Researcher: The target is the metal binding domain of Ada, a bacterial protein that repairs alkylated DNA. The binder is an 88-residue minibinder.
Target sequence: MENKSNSKLIWKLVGLNGKIYLSEIPGTIGGNKLTRIYGMLDCQVAVRAIERGGYVNNRIFFLDEKTAIAAGYRPCAACMPEQYAIWKQKS
Starting binder: MKKLKRKKKQKKVLKIARRYAKVARKKKKKGKFTAHTLMIISQLMRYRFRKLGVSKKKAFKIAILAIQYGVNGFDPKIEKKIIKAIKQ

This is the structural model for those sequences.
Amino acid sequence: MENKSNSKLIWKLVGLNGKIYLSEIPGTIGGNKLTRIYGMLDCQVAVRAIERGGYVNNRIFFLDEKTAIAAGYRPCAACMPEQYAIWKQKS
Amino acid sequence: MKKLKRKKKQKKVLKIARRYAKVARKKKKKGKFTAHTLMIISQLMRYRFRKLGVSKKKAFKIAILAIQYGVNGFDPKIEKKIIKAIKQ
Repeated sequence: MENKSNSKLIWKLVGLNGKIYLSEIPGTIGGNKLTRIYGMLDCQVAVRAIERGGYVNNRIFFLDEKTAIAAGYRPCAACMPEQYAIWKQKS
Repeated sequence: MKKLKRKKKQKKVLKIARRYAKVARKKKKKGKFTAHTLMIISQLMRYRFRKLGVSKKKAFKIAILAIQYGVNGFDPKIEKKIIKAIKQ
């Protein structure tokens, strides 16, 4: 894991079917692998949970919303209410 | 005046960047700086910058520089880049 010289930053993302992969491109969507909820990186609810410490081990990141949906995650009602409403109608 | 408020914001951004650089350094020295930790530290720092009115692109740029600053043992050349990015 450690790279002492000239290393690019490598990001840990979750892809289709929940598989972990390493990426040179950072993710744009965050997720909770326990609750199966995805949301915005700047979601206040998610950030507060991370700051309390209990969420860090369950925090994951997706390249985009399409990937999160394909991996079986539902949108956060707080930061993505329109997407949540659409999802709720289908479920 | 707007100039004074901008300088106060820039000082807050720099303080946050230095705080998270120390976090990144601590993780690195303990052998705990991973790709996952990078995402977490980046997300927390960018959130705080965004709350101060920093644009998404600028928040990301500063966050990456701050992490690199800590990981590379507080290289002064990187700190100069952080200060420059904050002022742009």
What does the site look like?

Modeller: It is a mixed surface. Target residues Leu9, Trp11, Pro26, Ile50, Val56 and Phe61 offer greasy contact, while Asp42, Glu51 and Arg59 bring charge. The binder's helix 2 covers most of it: Met39 lies on Trp11, Gly27 and Phe61, Ile40 reaches Ile50, Val56, Arg59 and Phe61, and Arg48 forms a salt bridge with Glu51. Helix 3 adds Phe60 and Ile64 near Trp11. Structures and binding outcomes here are all computed, not measured.

Researcher: Start with K5S/F74L, in helix 1 and a loop. For binding to the target, is this variant an upgrade or a downgrade?

Modeller: Neither; it is a predicted sideways move, so the template stays. Neither position has a steady target contact before or after. That probably explains the small effect: changing side chains away from the interface leaves the contacts alone.

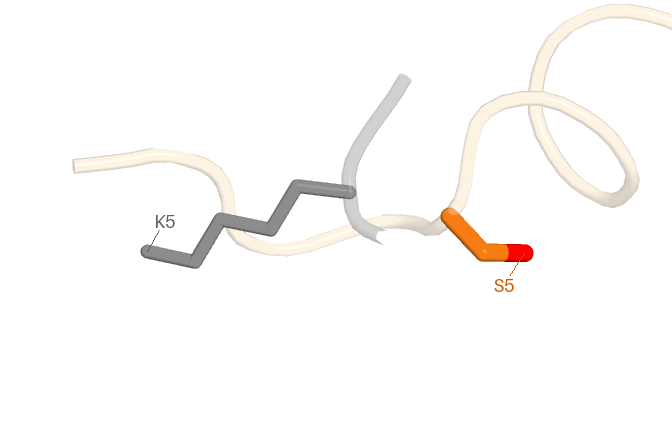
K5S in close-up, with the old side chain gray and the new one orange; no target residue is close enough to be drawn in blue. Dashes in these pictures mark polar contacts in a single prediction; the discussion ignores those that don't recur across predictions.

Researcher: Next is A35L/L38Q/F60M, two mutations in helix 2 and one in helix 3. True or false: it changes binding to the target very little?

Modeller: False; predicted binding improves by a large margin, and this becomes the template. Gln38 keeps Leu38's contacts with Leu9 and Trp11 and adds a side-chain hydrogen bond to the backbone of Ile10. Leu35 and Met60 each give up Trp11, keeping Lys12 and Pro26 respectively. Elsewhere, Arg50 gains a salt bridge with Asp42 and Arg46 a hydrogen bond to Gly27's backbone. The polar gains plausibly help, but the three mutations can't be ranked separately.

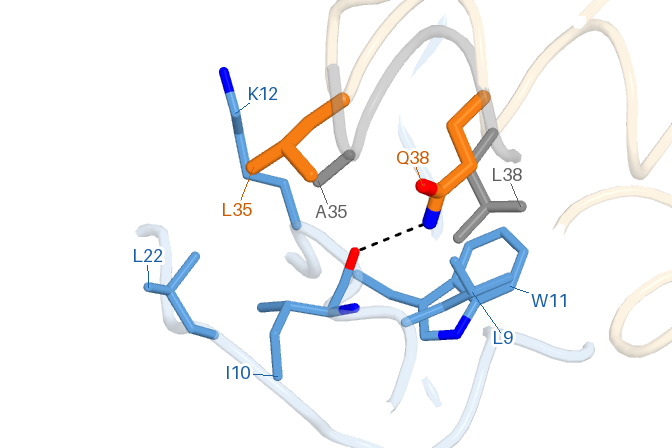
A35L and L38Q beside target residues Leu9, Ile10, Trp11, Lys12 and Leu22.

Researcher: On that template, L35Y/M60F puts aromatics at both positions. Does it bind the target more tightly than the template does?

Modeller: No, far less tightly, by prediction, so the template stands. Yet Tyr35 touches more of the target than Leu35 did: Met1, Asn3, Ile10, Lys12 and Leu22, plus a backbone-to-backbone hydrogen bond with Met1. Phe60 recovers Trp11 and keeps Pro26. Against that, Arg46 loses its hydrogen bond to Gly27 and Ile64 its contact with Pro26. Those losses may contribute, but the contacts don't fully explain so large a drop.

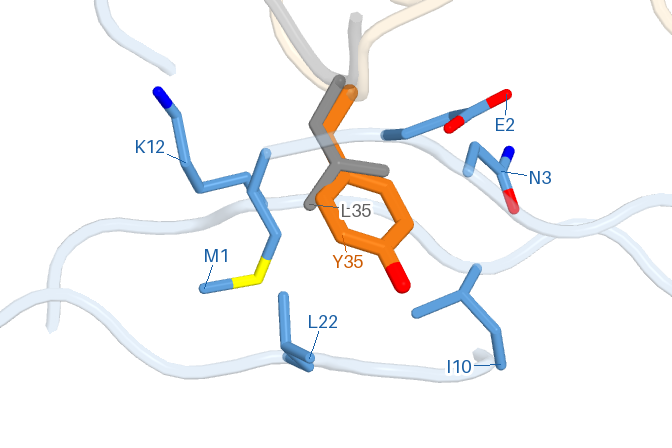
L35Y beside target residues Met1, Glu2, Asn3, Ile10, Lys12 and Leu22.

Researcher: Now M39Q/K56R, in helices 2 and 3. Upgrade or downgrade?

Modeller: A predicted upgrade, and the new template. Gln39 still lies on Trp11 and Phe61, as Met39 did, and adds a hydrogen bond to the backbone of Lys12. Lys56 only grazed Met40 and Asp42; Arg56 sits firmly on Met40 and forms a salt bridge with Asp42. Both changes add a polar interaction, a likely reason for the gain, though their shares are unknown.

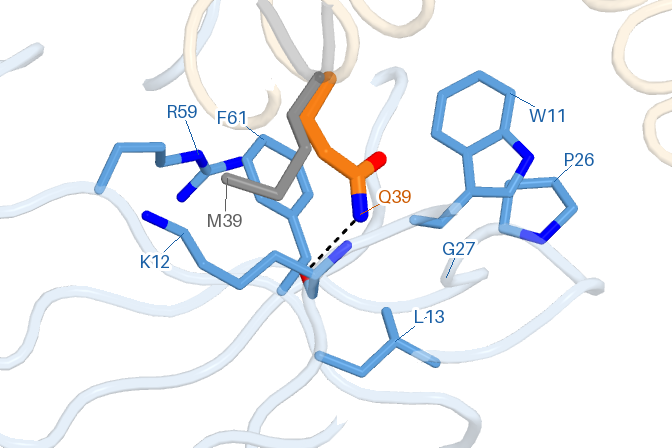
M39Q beside target residues Trp11, Lys12, Leu13, Pro26, Gly27, Arg59 and Phe61.

Researcher: L35M/I40V/M60F alters three apolar side chains. True or false: binding changes very little?

Modeller: False; predicted binding deteriorates badly, and the template is kept. The binder shifts on the target. Met35 and Phe60 have no steady contact, where Leu35 had Lys12 and Met60 had Pro26. Val40 swaps Ile50 for Val56 while keeping Arg59 and Phe61. Gln38 loses everything it held at Leu9, Ile10 and Trp11. New contacts, including a salt bridge from Arg19 to Glu51, don't compensate. The shift blurs which mutation is to blame.

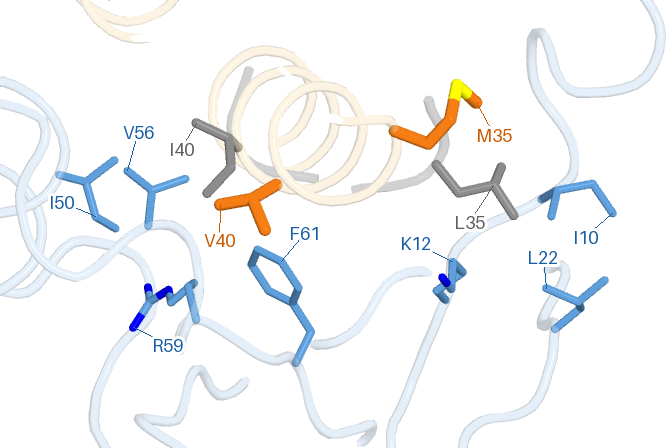
I40V and L35M beside target residues Ile10, Lys12, Leu22, Ile50, Val56, Arg59 and Phe61.

Researcher: What about I40H/S42A/L44R, all in helix 2? Does it bind more tightly than the template?

Modeller: No, it is predicted to bind far less tightly, and it is dropped. Ile40 covered Ile50, Arg59 and Phe61; His40 touches only Val56. Ala42 keeps Ser42's contact with Trp11. Leu44 was lightly placed near Val47, Ile50 and Glu51, and Arg44 finds no steady partner. Gln43 also comes away from Leu41 and Phe61. A polar ring is probably a poor replacement for Ile40 on this largely greasy patch, though Arg44 may share the blame.

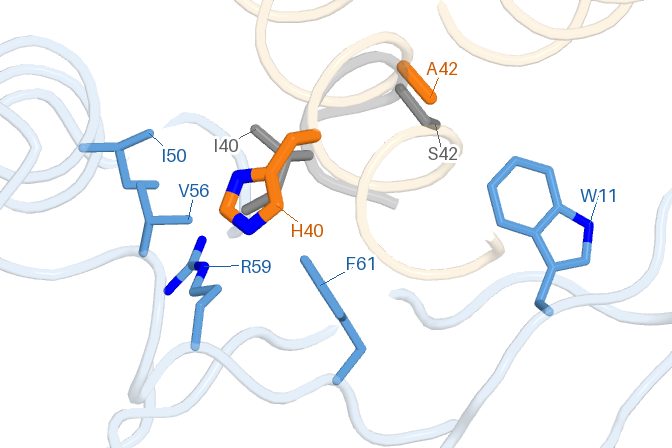
I40H and S42A beside target residues Trp11, Ile50, Val56, Arg59 and Phe61.

Researcher: I40F/Y47D keeps position 40 apolar but makes it aromatic. Upgrade or downgrade?

Modeller: A large predicted downgrade; the template remains. The model finds no placement it can trust, so there are no new contacts to read. What is at stake is Ile40's hold on Ile50, Arg59 and Phe61, and Tyr47's on Asp42, Gln44 and Val47. Asp47 would bring negative charge close to the target's own Asp42, a plausible source of repulsion.

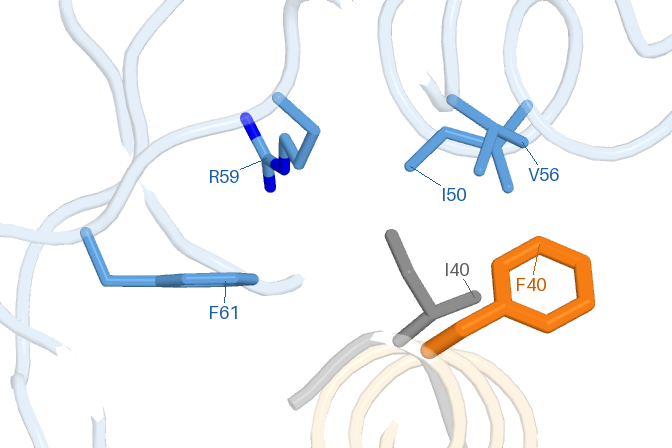
I40F beside target residues Ile50, Val56, Arg59 and Phe61.

Researcher: Q39Y/I67L changes one residue in each of helices 2 and 3. True or false: very little change?

Modeller: False; binding is predicted to deteriorate greatly, and the template holds. Again no trustworthy placement emerges. Gln39 had contacts with Trp11 and Phe61 and its hydrogen bond to Lys12's backbone, while Ile67 lay on Leu9. Leu67 is a mild change in chemistry, so the bulky ring of Tyr39 is the likelier problem, but the pair isn't separated.

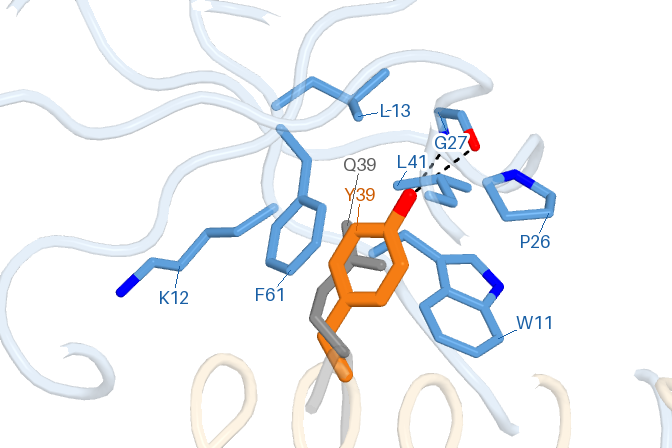
Q39Y beside target residues Trp11, Lys12, Leu13, Pro26, Gly27, Leu41 and Phe61.

Researcher: Then I40Y/Q43I/I67D. Does this variant bind more tightly than the template?

Modeller: No, far less tightly in the prediction, so nothing carries forward. The placement is unreliable once more. Gln43 had been doing a lot: hydrogen bonds to Leu41's backbone and to Arg59, plus contact with Leu41 and Phe61. Ile43 has no side-chain group to make those hydrogen bonds, and Asp67 puts a charge where Ile67 met greasy Leu9. Either could hurt, as could Tyr40.

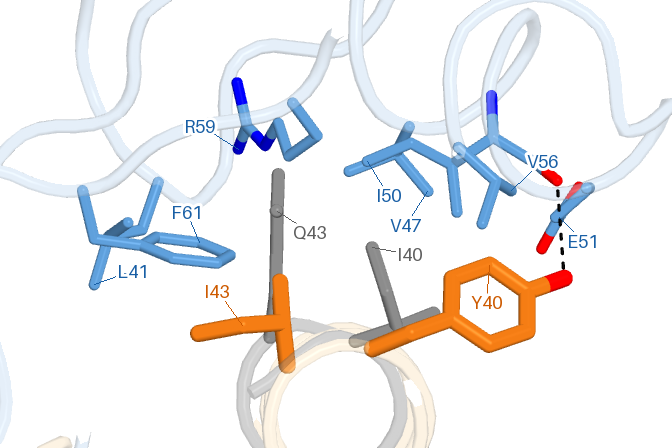
Q43I and I40Y beside target residues Leu41, Val47, Ile50, Glu51, Val56, Arg59 and Phe61.

Researcher: Q38K/Q39F/Q68M replaces three glutamines. Upgrade or downgrade?

Modeller: A severe downgrade, as predicted, and the template is unchanged. The binder adopts a different pose. Lys38 loses Leu9, Trp11 and the hydrogen bond to Ile10; Phe39 touches only Lys12; Met68 no longer reaches Leu9. Losing glutamine's polar match at position 38 is a reasonable suspect, but the new pose prevents a clean assignment.

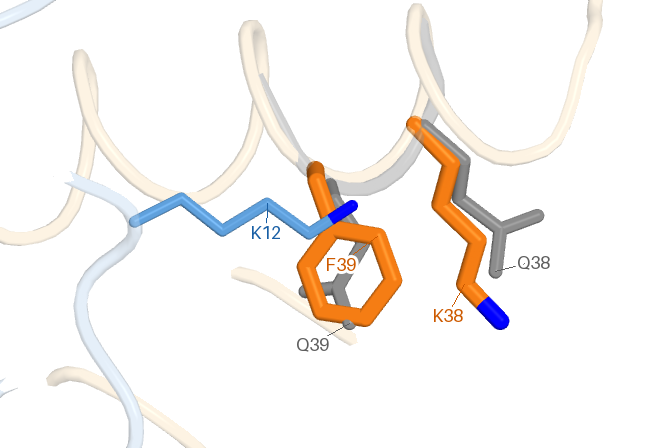
Q39F and Q38K, with the old binder laid onto the new pose, beside target residue Lys12.

Researcher: H36W/Q43E/Y47R touches three helix 2 contacts. True or false: binding barely changes?

Modeller: False; it is predicted to deteriorate sharply, and the template stays. No dependable placement results. His36 had bonded to Val56's backbone and touched Val56 and Arg59. Simple charge doesn't explain the failure: Glu43 would be near positive Arg59, and Arg47 near negative Asp42. The bulk of Trp36 may matter, but that is only a guess.

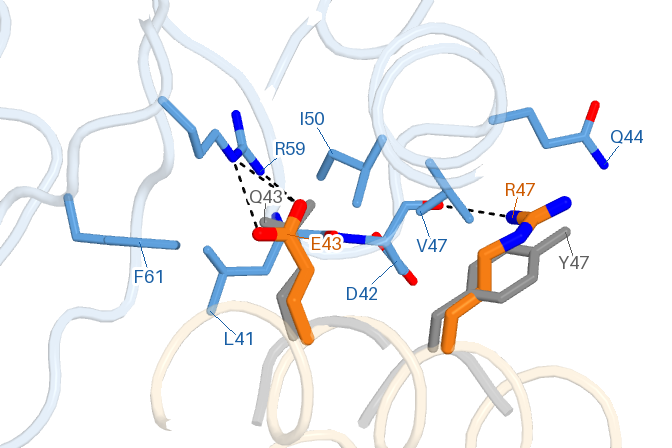
Q43E and Y47R beside target residues Leu41, Asp42, Gln44, Val47, Ile50, Arg59 and Phe61.

Researcher: R46S/R56E removes two arginines. Does it bind more tightly than the template?

Modeller: No, much less tightly, on the prediction, and the template is retained. Ser46 loses the hydrogen bond to Gly27's backbone. Glu56 loses both Met40 and the salt bridge with Asp42, and the binder shifts. Turning a positive partner of Asp42 negative is the most obvious inferred cause, though Ser46 may contribute.

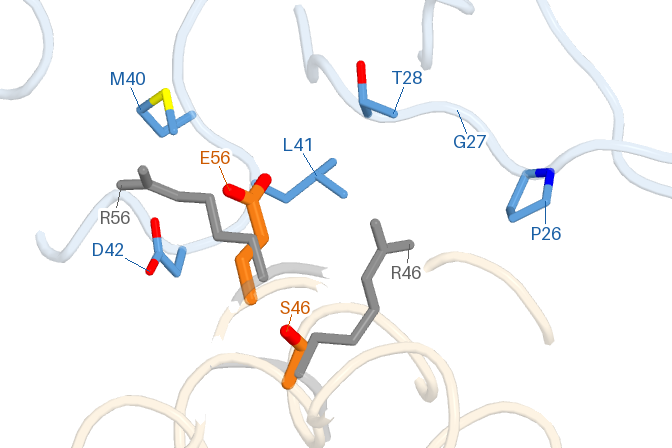
R46S and R56E beside target residues Pro26, Gly27, Thr28, Met40, Leu41 and Asp42.

Researcher: Consider Q38Y/R50N, both in helix 2. Upgrade or downgrade?

Modeller: A steep predicted downgrade; the template survives. The placement can't be trusted. Gln38 had held Leu9, Trp11 and Ile10's backbone, and Arg50 had paired with Asp42. Asn50 carries no charge to keep that salt bridge, one likely cost, while Tyr38 is much larger than Gln38.

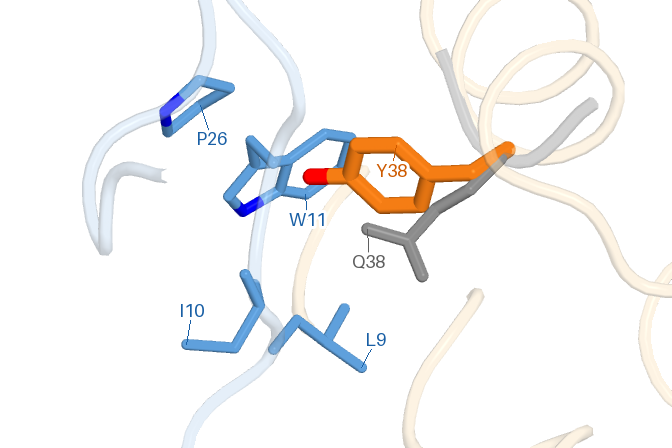
Q38Y laid onto the earlier design's pose, beside target residues Leu9, Ile10, Trp11 and Pro26.

Researcher: Q39G/Q43N shortens two side chains. True or false: very little change?

Modeller: False; predicted binding improves, and this variant becomes the template. Asn43 keeps all of Gln43's contacts: Leu41, Phe61 and the hydrogen bonds to Leu41's backbone and Arg59. Gly39 merely grazes Trp11 and Phe61 and gives up the hydrogen bond to Lys12. Ile40 also loses Ile50. With fewer contacts overall, the map doesn't explain the gain.

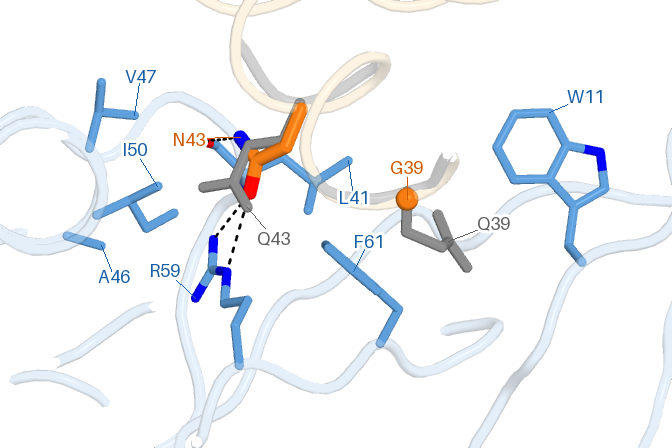
Q43N and Q39G beside target residues Trp11, Leu41, Ala46, Val47, Ile50, Arg59 and Phe61.

Researcher: From there, I40A/Q68L. Does it bind more tightly?

Modeller: No, less tightly, according to the prediction, so the template stays. Ala40 keeps Val56 but loses Arg59 and Phe61, while Leu68 keeps Leu9 and adds Ser7. Arg50 and Arg56 also lose contact with Asp42 and Met40 respectively. Alanine is probably too small to cover what isoleucine did, though Leu68 isn't cleared.

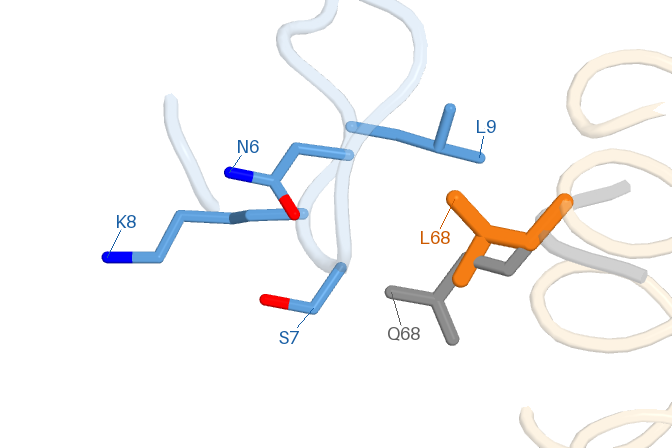
Q68L beside target residues Asn6, Ser7, Lys8 and Leu9.

Researcher: Q38D/Y47W is next. Upgrade or downgrade?

Modeller: A downgrade, and a large one by prediction; the template is kept. Asp38 just brushes Trp11, losing Leu9 and the hydrogen bond to Ile10. Trp47 keeps Asp42 and Val47 but not Gln44. Ile40 regains Ile50, yet Leu35 loses Lys12. A charged, shorter side chain seems to suit position 38 poorly, with Trp47's share unknown.

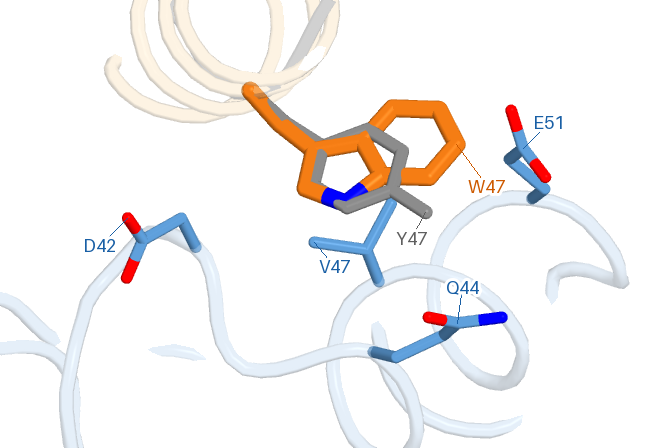
Y47W beside target residues Asp42, Gln44, Val47 and Glu51.

Researcher: And Q38I/S42L, which makes both positions greasy? True or false: little change?

Modeller: False; predicted binding deteriorates, and the template stands. Ile38 keeps Leu9 and Trp11 but not the hydrogen bond to Ile10's backbone. Leu42 keeps Trp11 and adds Pro26. Arg46 also loses its hydrogen bond to Gly27. Added greasy contact apparently doesn't repay the lost polar interactions.

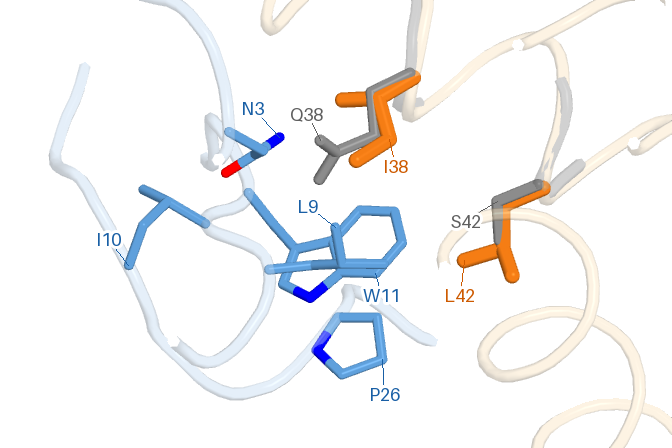
Q38I and S42L beside target residues Asn3, Leu9, Ile10, Trp11 and Pro26.

Researcher: So which design finishes best?

Modeller: The Q39G/Q43N variant, which also carries A35L, L38Q, K56R and F60M. It is predicted to bind far better than the starting design.
Final binder: MKKLKRKKKQKKVLKIARRYAKVARKKKKKGKFTLHTQGIISNLMRYRFRKLGVSRKKAMKIAILAIQYGVNGFDPKIEKKIIKAIKQ

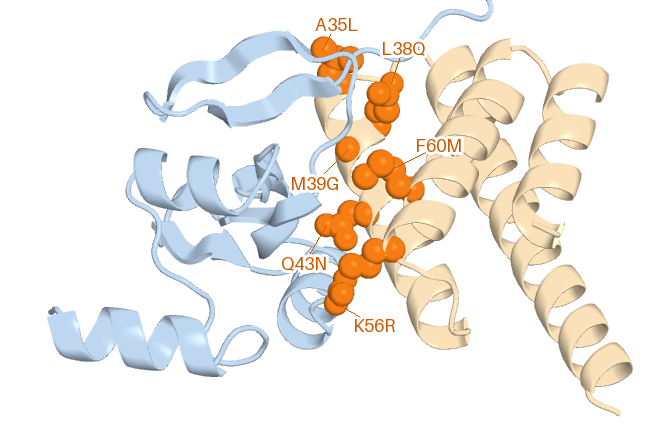
The whole final complex, with the target pale blue, the binder pale orange, and the side chains that differ from the start as orange spheres.

Researcher: What does this target want from a binder?

Modeller: The predictions favor a helix 2 that mixes greasy and polar contacts. At position 40, keep isoleucine against Val56, Arg59 and Phe61: valine, alanine, histidine, phenylalanine and tyrosine all came in losing variants, though always with other mutations. At 38, favor glutamine, which meets Leu9 and Trp11 while bonding to Ile10's backbone; lysine, aspartate, tyrosine and isoleucine all accompanied losses. At 43, asparagine or glutamine can serve Leu41, Phe61 and Arg59.

Position 39 accepts glutamine or glycine, while both variants with an aromatic there fared badly. Near Asp42, favor arginine at 50 and 56 and avoid glutamate at 56. Keep Arg46 for Gly27's backbone, Arg48 for Glu51, and Tyr47 for Asp42, Gln44 and Val47. In helix 3, Met60, Ile64, Ile67 and Gln68 support the edge around Leu9 and Pro26. Most of these lessons come from combined mutations, so they are leanings rather than rules. And a longer contact list alone is a poor guide: Tyr35 came with more contacts and a worse prediction, Gly39 with fewer and a better one.